# Side-chain swaps in an antibody Fv against a VRR-NUC domain-containing protein

The target is a VRR-NUC domain-containing protein: MVHKDSEKLVEMTLVNEIKKAKGLCIKLVCLHMIGLPDRLCLMPGSKIAFVELKTTGEKPRRIQEYMHEKIRNLGFDVFVIDTIEEVKTLVNNMRC

The starting Fv, with heavy and light chains each numbered sequentially: VH: QITLKESGPTLVKPTQTLTLTCTFSGFSSSTPNIYVSWIRQPPGKALEWLASIFNFIQKDYNPSLKSRLTVTKDTSKNQVVLTMTNMDPVDTATYYCARRWDFSFDYWGQGTLVTVSS VL: DIQMTQSPSSLSTSVGDRVTITCRASQDEFDPLAWYQQKPGKAPKLLIYDADKLHSGVASRFSGSGSGTDFTFTISSLQPEDVATYFCQQHADGTWTFGQGTKLEIK

This is the structural model for those sequences.
Amino acid sequence: MVHKDSEKLVEMTLVNEIKKAKGLCIKLVCLHMIGLPDRLCLMPGSKIAFVELKTTGEKPRRIQEYMHEKIRNLGFDVFVIDTIEEVKTLVNNMRC
Amino acid sequence: QITLKESGPTLVKPTQTLTLTCTFSGFSSSTPNIYVSWIRQPPGKALEWLASIFNFIQKDYNPSLKSRLTVTKDTSKNQVVLTMTNMDPVDTATYYCARRWDFSFDYWGQGTLVTVSS
Amino acid sequence: DIQMTQSPSSLSTSVGDRVTITCRASQDEFDPLAWYQQKPGKAPKLLIYDADKLHSGVASRFSGSGSGTDFTFTISSLQPEDVATYFCQQHADGTWTFGQGTKLEIK
Repeated sequence: MVHKDSEKLVEMTLVNEIKKAKGLCIKLVCLHMIGLPDRLCLMPGSKIAFVELKTTGEKPRRIQEYMHEKIRNLGFDVFVIDTIEEVKTLVNNMRC
Repeated sequence: QITLKESGPTLVKPTQTLTLTCTFSGFSSSTPNIYVSWIRQPPGKALEWLASIFNFIQKDYNPSLKSRLTVTKDTSKNQVVLTMTNMDPVDTATYYCARRWDFSFDYWGQGTLVTVSS
Repeated sequence: DIQMTQSPSSLSTSVGDRVTITCRASQDEFDPLAWYQQKPGKAPKLLIYDADKLHSGVASRFSGSGSGTDFTFTISSLQPEDVATYFCQQHADGTWTFGQGTKLEIK
């Protein structure tokens, strides 16, 4: 049986881990722009990451894929994260 | 000016594991994120996408080859490494690394021919 | 999976002629589609991205059009240096698919 983390649990874990690391985990809501990642994470040392949160095994919708590519074209990372373990890995990487 | 170059063995025996390295340059601290894909071309045939790597978490693999492929990235060395297990003569091809940009591949390495034979 | 069908598979025409190459996807897919030029022994070169956008440094005689499943690549006036194989490419659901290519020759 493959372990699955819900999107809500993955997102809550991210928010908590970023807060513990003295960062800001900003929820992105924009009526004029669809497909934005769920969160913009800011960490000490000018570290940033856009994060799309999914239930384990789920993939971004087509409009999300398109927006992620545009963000990546500008040189910003976009992470698609669907497990609690990946959240901890991301936050640990950003602390460095 | 962005450049990519493939390196690795040119001859591999059946069942062996192929390891190829893509070294990229012309990227600076002002372009910190480079998204690399591996693509191969059997002689006289169409290009076939193998794998892509975005970052240390996200990697995409051709579903038909996924069990044989591993891609990793070492940002400190400006390298992406492809490993392909259980090589077979049908895997003889020119192997390219290329930069992904806007759902396209805008910069390509020169390619390296890998021959799989006894 | 998307399968790309290119037409024609080969083409021989004269300098100055208009060249048209088509790609058809097996499913109704849209953006992004790209066109590449490949000369013998060389890596592909990106010419057109996002169906109709000319990549930087590419001559204006090259153009692309189309949407959905039907896409067209055009050389407005064939030049001797355009002898090459041309490929289309599409991305969908994390998968990349290339056309089989069109070999272009000059009479």

All structures and binding effects described here are computed rather than measured.

## Trial 1: heavy N33D+F103M

Heavy Asn33, in CDR-H1, hydrogen-bonds to the backbone of target Gly75. Heavy Phe103, in CDR-H3, rests against target Tyr66 and Glu69, and its backbone bonds to the latter. The predicted outcome of N33D+F103M is a large loss of binding. The variant has no reliable pose, so neither the added charge nor the missing ring can be singled out.

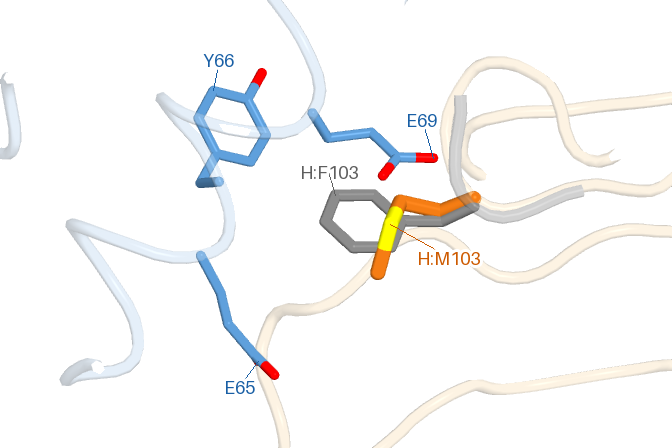
Heavy F103M overlaid on the earlier pose, with the old side chain gray, the new one orange and target Glu65, Tyr66 and Glu69 blue. The close-ups each come from a single predicted structure, whose polar contacts are dashed; a bond that most other predictions lack is treated as absent in the text.

## Trial 2: heavy Q58F+W101N

Heavy Gln58, in CDR-H2, lies against target Phe79 and Val80 and hydrogen-bonds to the Val80 backbone. Heavy Trp101, in CDR-H3, touches target Asn73. The computed binding call for Q58F+W101N is a large loss. No dependable structure emerges, though phenylalanine's inability to make glutamine's hydrogen bond may contribute.

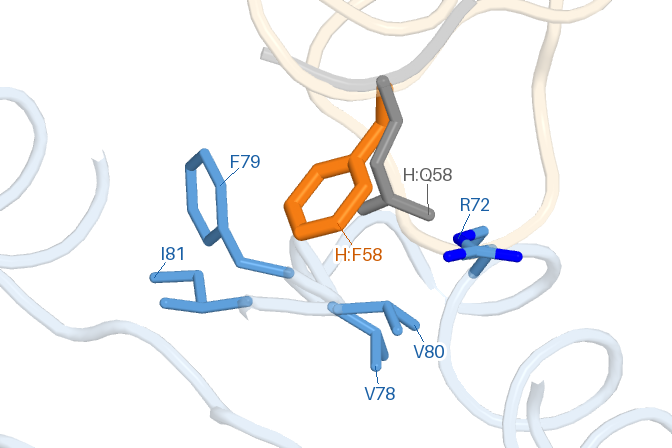
Heavy Q58F overlaid on the earlier pose, near target Arg72, Phe79 and Val80.

## Trial 3: heavy I57L

Heavy Ile57, in CDR-H2, sits in a largely hydrophobic patch of target Phe79, Ile81, Glu86 and Leu90. With I57L, the modelled association seems to deteriorate sharply. The binder cannot be placed with confidence. Leucine is similarly hydrophobic but branches differently, which suggests that shape matters in this background.

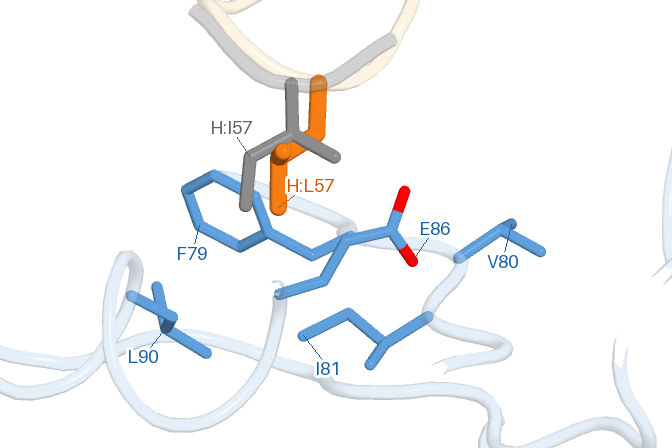
Heavy I57L among target Phe79, Ile81, Glu86 and Leu90.

## Trial 4: heavy W101H

Heavy Trp101 leans on Asn73 in a target helix. The predicted effect of W101H is strongly unfavorable for binding. The resulting pose is uncertain, but the smaller, more polar ring appears a poor substitute for the indole.

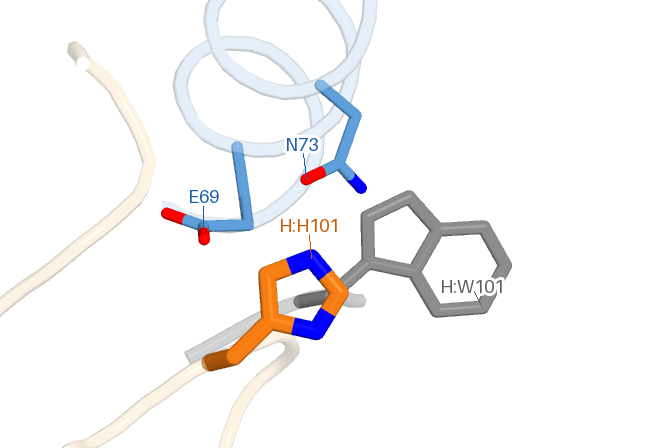
Heavy W101H beside target Glu69 and Asn73.

## Trial 5: heavy N55L+F103H

Heavy Asn55, in CDR-H2, touches target Phe79, while heavy Phe103 meets target Tyr66 and Glu69. The binder bearing N55L+F103H is predicted to stick far worse than the running best. One swap removes a polar amide and the other reduces hydrophobic surface, but without a trustworthy pose the cause stays open.

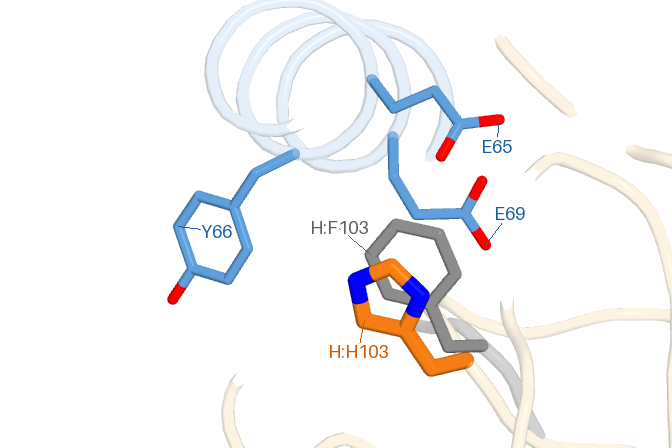
Heavy F103H overlaid on the earlier pose, near target Glu65, Tyr66 and Glu69.

## Trial 6: heavy Q58L+W101L

Leucine replaces both heavy Gln58, which bonds to the backbone of target Val80, and heavy Trp101, which contacts target Asn73. The computed outcome of Q58L+W101L is a large loss of binding. No clear pose results. Leucine offers neither an amide nor a broad ring, and either absence could matter.

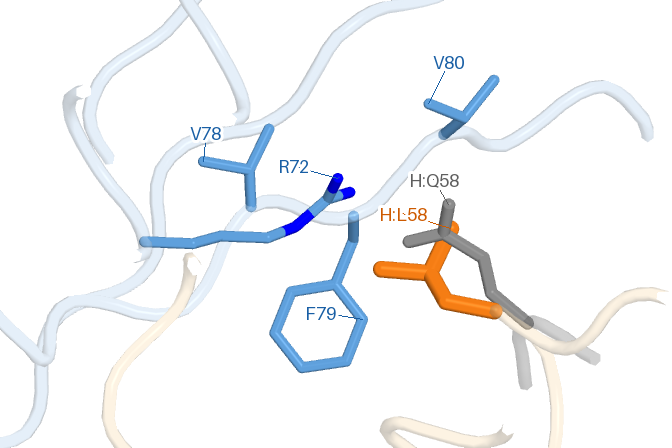
Heavy Q58L overlaid on the earlier pose, near target Arg72, Phe79 and Val80.

## Trial 7: heavy Q58Y+R100H

Heavy Gln58 holds the target strand at Val80, and heavy Arg100, in CDR-H3, forms a salt bridge with target Glu69. The predicted binding call for Q58Y+R100H is a large loss. The new contacts cannot be read reliably. Histidine, shorter and mostly neutral, probably gives up the salt bridge, while tyrosine may crowd the strand.

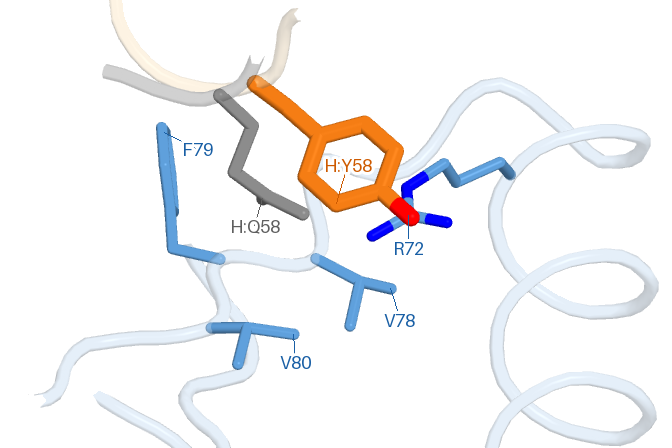
Heavy Q58Y beside target Arg72, Val78, Phe79 and Val80.

## Trial 8: heavy N33F+I57L

Heavy Asn33 bonds to the backbone of target Gly75, and heavy Ile57 contacts target Phe79, Ile81, Glu86 and Leu90. With N33F+I57L, the modelled association seems to deteriorate, so the starting design remains the running best.

Heavy Phe33 lies against target Asp77, without the former hydrogen bond. Heavy Leu57 keeps target Phe79 and Ile81 but no longer reaches the helix carrying Glu86 and Leu90. Either change could account for the decline.

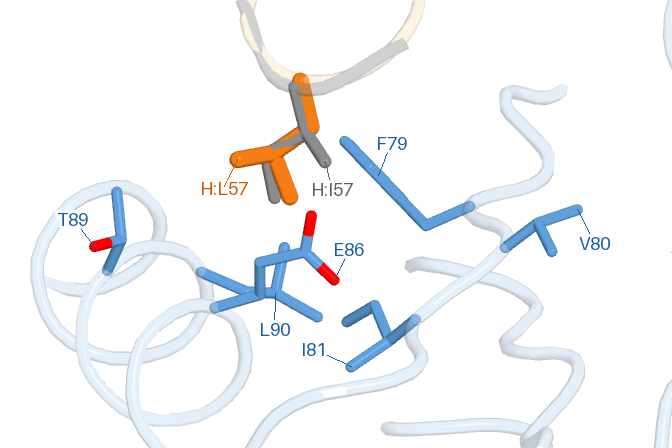
Heavy I57L with target Phe79, Ile81, Glu86 and Leu90.

## Trial 9: heavy Y35V

Heavy Tyr35, in CDR-H1, presses against target Arg72 and hydrogen-bonds to target Asp77. The predicted effect of Y35V is favorable for binding, and this variant becomes the running best.

Heavy Val35 only grazes target Arg72. However, heavy Asn55 now contacts target Asp77 and hydrogen-bonds both to it and to the backbone of target Val78. Removing the bulky ring may let CDR-H2 settle against the strand, so a swap's benefit can lie at another position.

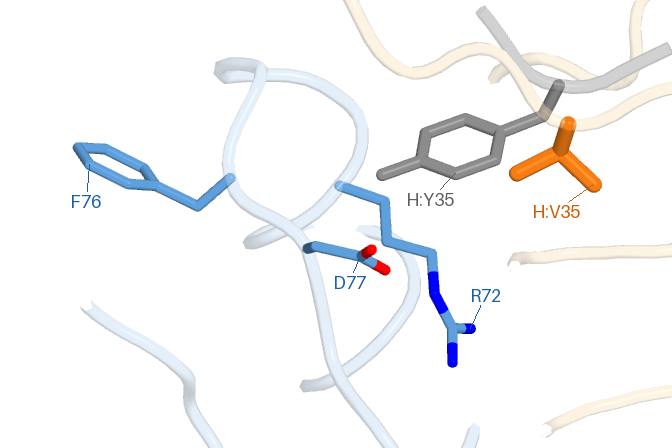
Heavy Y35V near target Arg72, Phe76 and Asp77.

## Trial 10: heavy P32R+I57L

Heavy Pro32, in CDR-H1, makes no lasting contact with the target, while heavy Ile57 spans the patch between target Phe79 and Leu90. The binder bearing P32R+I57L is predicted to stick better than the running best, and both swaps carry forward.

Heavy Arg32 touches target Ile48, and the backbones of heavy Arg32 and Asn33 bond to that of target Gly75. Heavy Val35 settles against target Arg72, and heavy Gln58 trades a hydrogen bond to that arginine for contact with target Phe79. Heavy Leu57 again reaches only target Phe79 and Ile81. A better-seated CDR-H1 may offset that narrower contact, although P32R is not tested alone.

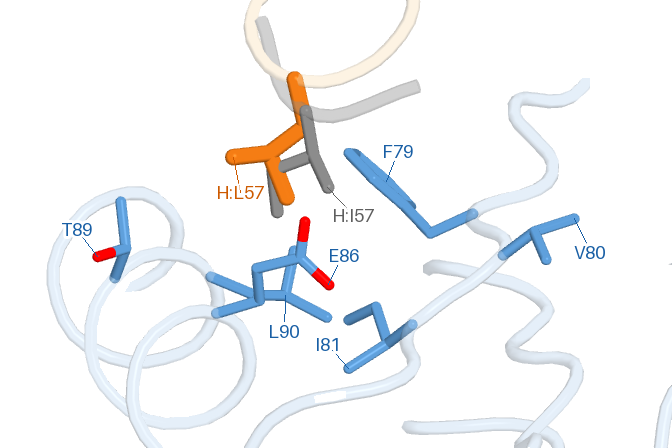
Heavy I57L facing target Phe79, Ile81, Glu86 and Leu90.

## Trial 11: heavy F56T+R100N

Heavy Phe56, in CDR-H2, nestles among target Phe79, Thr89, Leu90 and Asn93, and heavy Arg100 pairs with target Glu69. The predicted outcome of F56T+R100N is a large loss of binding. No convincing pose remains, plausibly because a hydrophobic anchor and a charge pair disappear together.

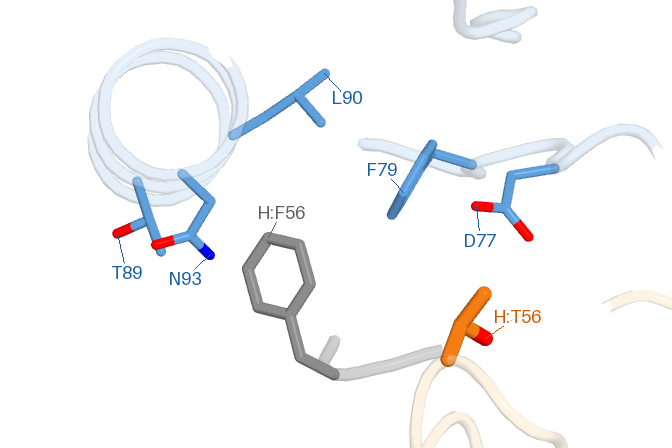
Heavy F56T among target Phe79, Thr89, Leu90 and Asn93.

## Trial 12: heavy W101Y

Heavy Trp101 still rests on target Asn73. The computed binding call for W101Y is a large loss. Tyrosine keeps that contact, while heavy Arg32 loses target Ile48. These modest changes do not explain so large a drop; perhaps tryptophan also supports the shape of CDR-H3.

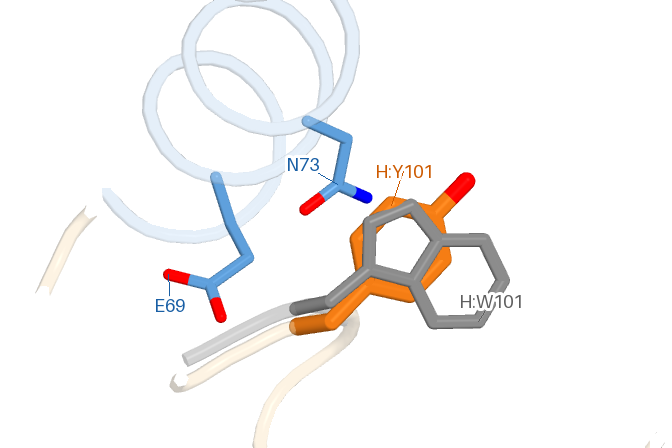
Heavy W101Y beside target Glu69 and Asn73.

## Trial 13: heavy L57I+D102S

Heavy Leu57 touches target Phe79 and Ile81. Heavy Asp102, in CDR-H3, forms a salt bridge with target Lys70 and hydrogen-bonds to target Glu69 and Asn73. With L57I+D102S, the modelled association seems to improve, giving a new running best.

The restored heavy Ile57 regains target Glu86 and Leu90, while heavy Ser102 keeps only its backbone bond to target Glu69. CDR-H1 also shifts: heavy Ser30 meets target Asn73 and heavy Asn33 lies against target Arg72 and Gly75, but the loop loses its Ile48 contact and backbone bonds to Gly75. Fuller hydrophobic packing may help, as may removing a negative charge near target Glu69. The trial cannot separate the two.

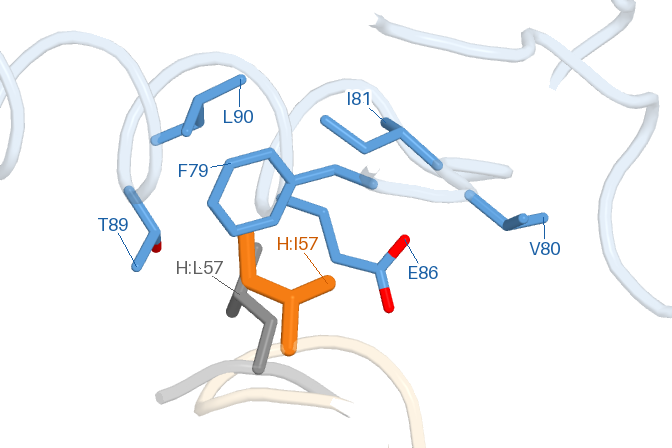
Heavy L57I among target Phe79, Ile81, Glu86 and Leu90.

## Trial 14: light H91K

Light His91, in CDR-L3, just brushes target Glu65. The predicted effect of H91K is about neutral for binding, and the swap is not kept. Lysine forms a salt bridge with target Glu65, but heavy Arg100 already pairs with that residue in the running best. Another positive partner may barely repay the cost of shedding water.

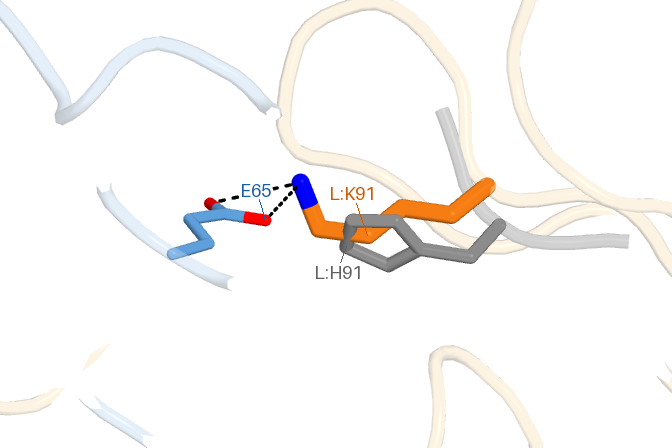
Light H91K beside target Glu65.

## Trial 15: heavy N33M+R100N

Heavy Asn33 touches target Arg72 and Gly75 and hydrogen-bonds to target Asp77, while heavy Arg100 pairs with target Glu65. The binder bearing N33M+R100N is predicted to stick far worse than the running best. Its placement is uncertain, but both swaps remove partners suited to the target's acidic side chains, which may explain the loss.

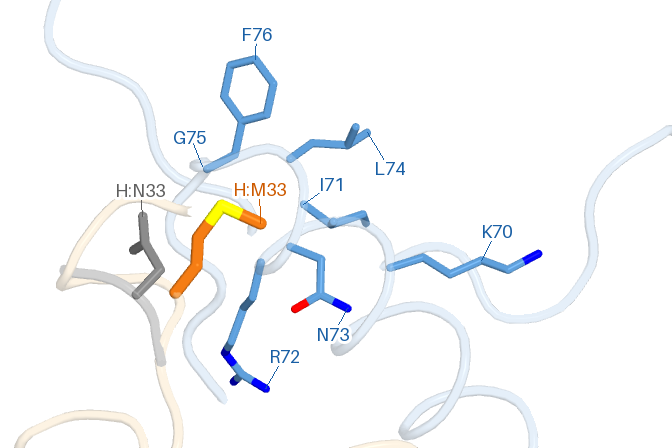
Heavy N33M overlaid on the earlier pose, near target Arg72, Asn73 and Gly75.

## Trial 16: heavy Q58N

Heavy Gln58 hydrogen-bonds to target Arg72 and to the backbone of target Val80, against which it also rests. The computed outcome of Q58N is no real change in binding, and glutamine stays. The shorter amide preserves the Val80 interactions but drops the Arg72 bond, and heavy Phe56 loses target Thr89. This suggests that the bond to the strand is the more important one.

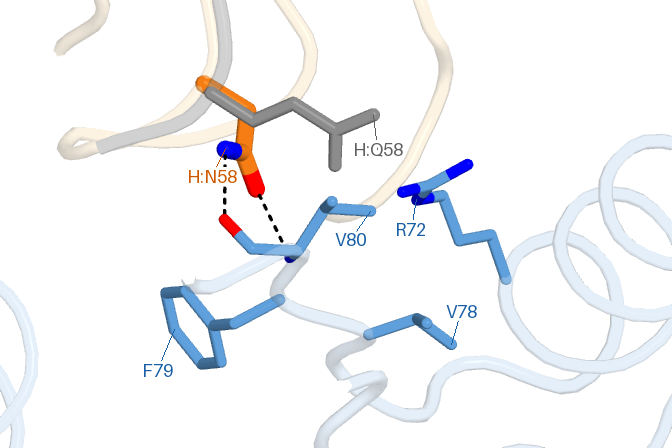
Heavy Q58N beside target Arg72, Phe79 and Val80.

## Trial 17: heavy F103Y + light P32I

Heavy Phe103 now lies against target Arg62 and Glu65, and light Pro32, in CDR-L1, touches the same arginine. The predicted binding call for this pair is a loss, so neither swap is kept.

Both new residues retain those contacts, and heavy Tyr103 adds a hydrogen bond to target Glu65, so the contacts do not explain the result. Burying a hydroxyl or losing proline's rigidity could carry a cost.

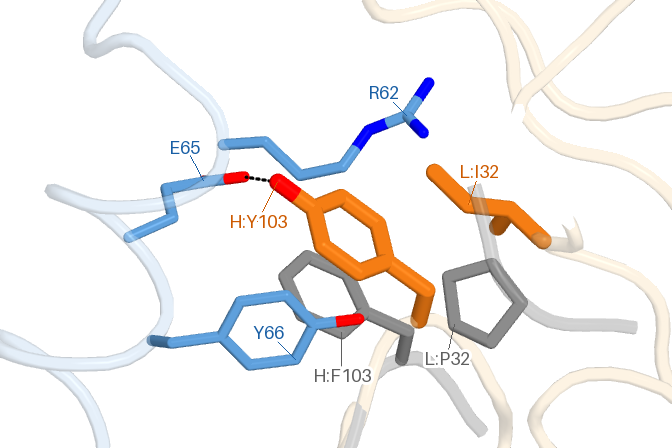
Heavy F103Y and light P32I near target Arg62, Glu65 and Tyr66.

## Trial 18: heavy N55S+W101Q

Heavy Asn55 bonds to the backbone of target Val78 and touches target Phe79. Heavy Trp101 only skims target Glu69 and Asn73. With N55S+W101Q, the modelled association seems to deteriorate sharply. No reliable pose is found. Serine may be too short to reach the strand, and glutamine may lack the bulk to support CDR-H3.

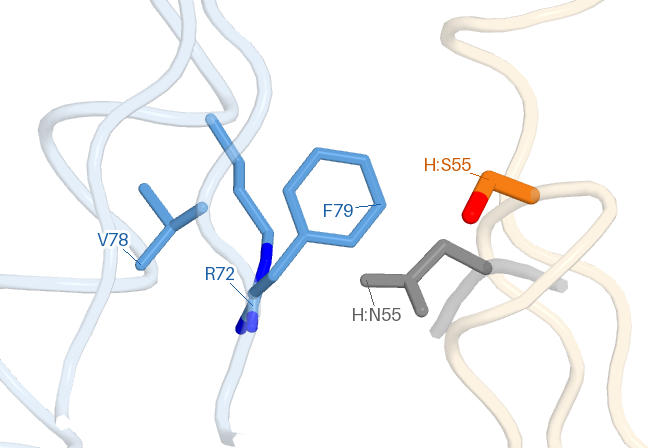
Heavy N55S near target Arg72, Val78 and Phe79.

## The resulting design

The overall best comes from trial 13 and is predicted to bind far better than the start, with a confidently modelled interface. It carries heavy P32R+Y35V+D102S, with heavy position 57 back to isoleucine.

Its sequence: VH: QITLKESGPTLVKPTQTLTLTCTFSGFSSSTRNIVVSWIRQPPGKALEWLASIFNFIQKDYNPSLKSRLTVTKDTSKNQVVLTMTNMDPVDTATYYCARRWSFSFDYWGQGTLVTVSS VL: DIQMTQSPSSLSTSVGDRVTITCRASQDEFDPLAWYQQKPGKAPKLLIYDADKLHSGVASRFSGSGSGTDFTFTISSLQPEDVATYFCQQHADGTWTFGQGTKLEIK

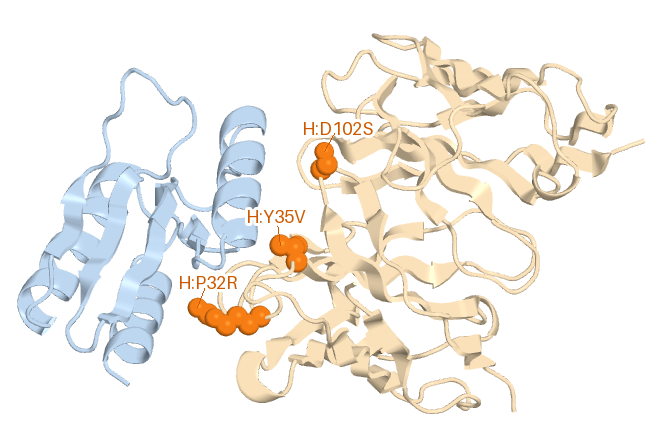
The whole final complex, with the target pale blue, the binder pale orange and side chains that differ from the start as orange spheres.

## What this target wants from a binder

The predictions favor a hydrophobic anchor in CDR-H2, with aromatic heavy Phe56 and beta-branched Ile57 covering the patch around target Phe79 and Leu90. Leucine at heavy 57 covers less, though one improved design accommodates it. Amides at heavy 55 and 58 bond to the target's strand backbone at Val78 and Val80, and either glutamine or asparagine serves at 58.

In CDR-H1, they favor valine over tyrosine at heavy 35, along with polar partners for target Asp77: a salt bridge from heavy Arg32 and a hydrogen bond from heavy Asn33.

Along the target helix, the favored design keeps positive heavy Arg100 by target Glu65, tryptophan at heavy 101 and a small, neutral serine at heavy 102. Heavy Phe103 and light Phe30, Asp31 and Pro32 surround target Arg62, with the aspartate supplying a salt bridge. Heavy Asp60 likewise pairs with target Lys59.

The predictions argue against replacing heavy Trp101, however slight its contact looks. They also disfavor hydrophobic replacements at heavy 33, 55 and 58, loss of the charge at heavy 100, and changes to heavy Phe56 or Phe103, although that evidence comes only from paired swaps. An extra salt bridge or hydrogen bond to target Glu65, which already has a partner, brings no predicted gain in the variants that make one.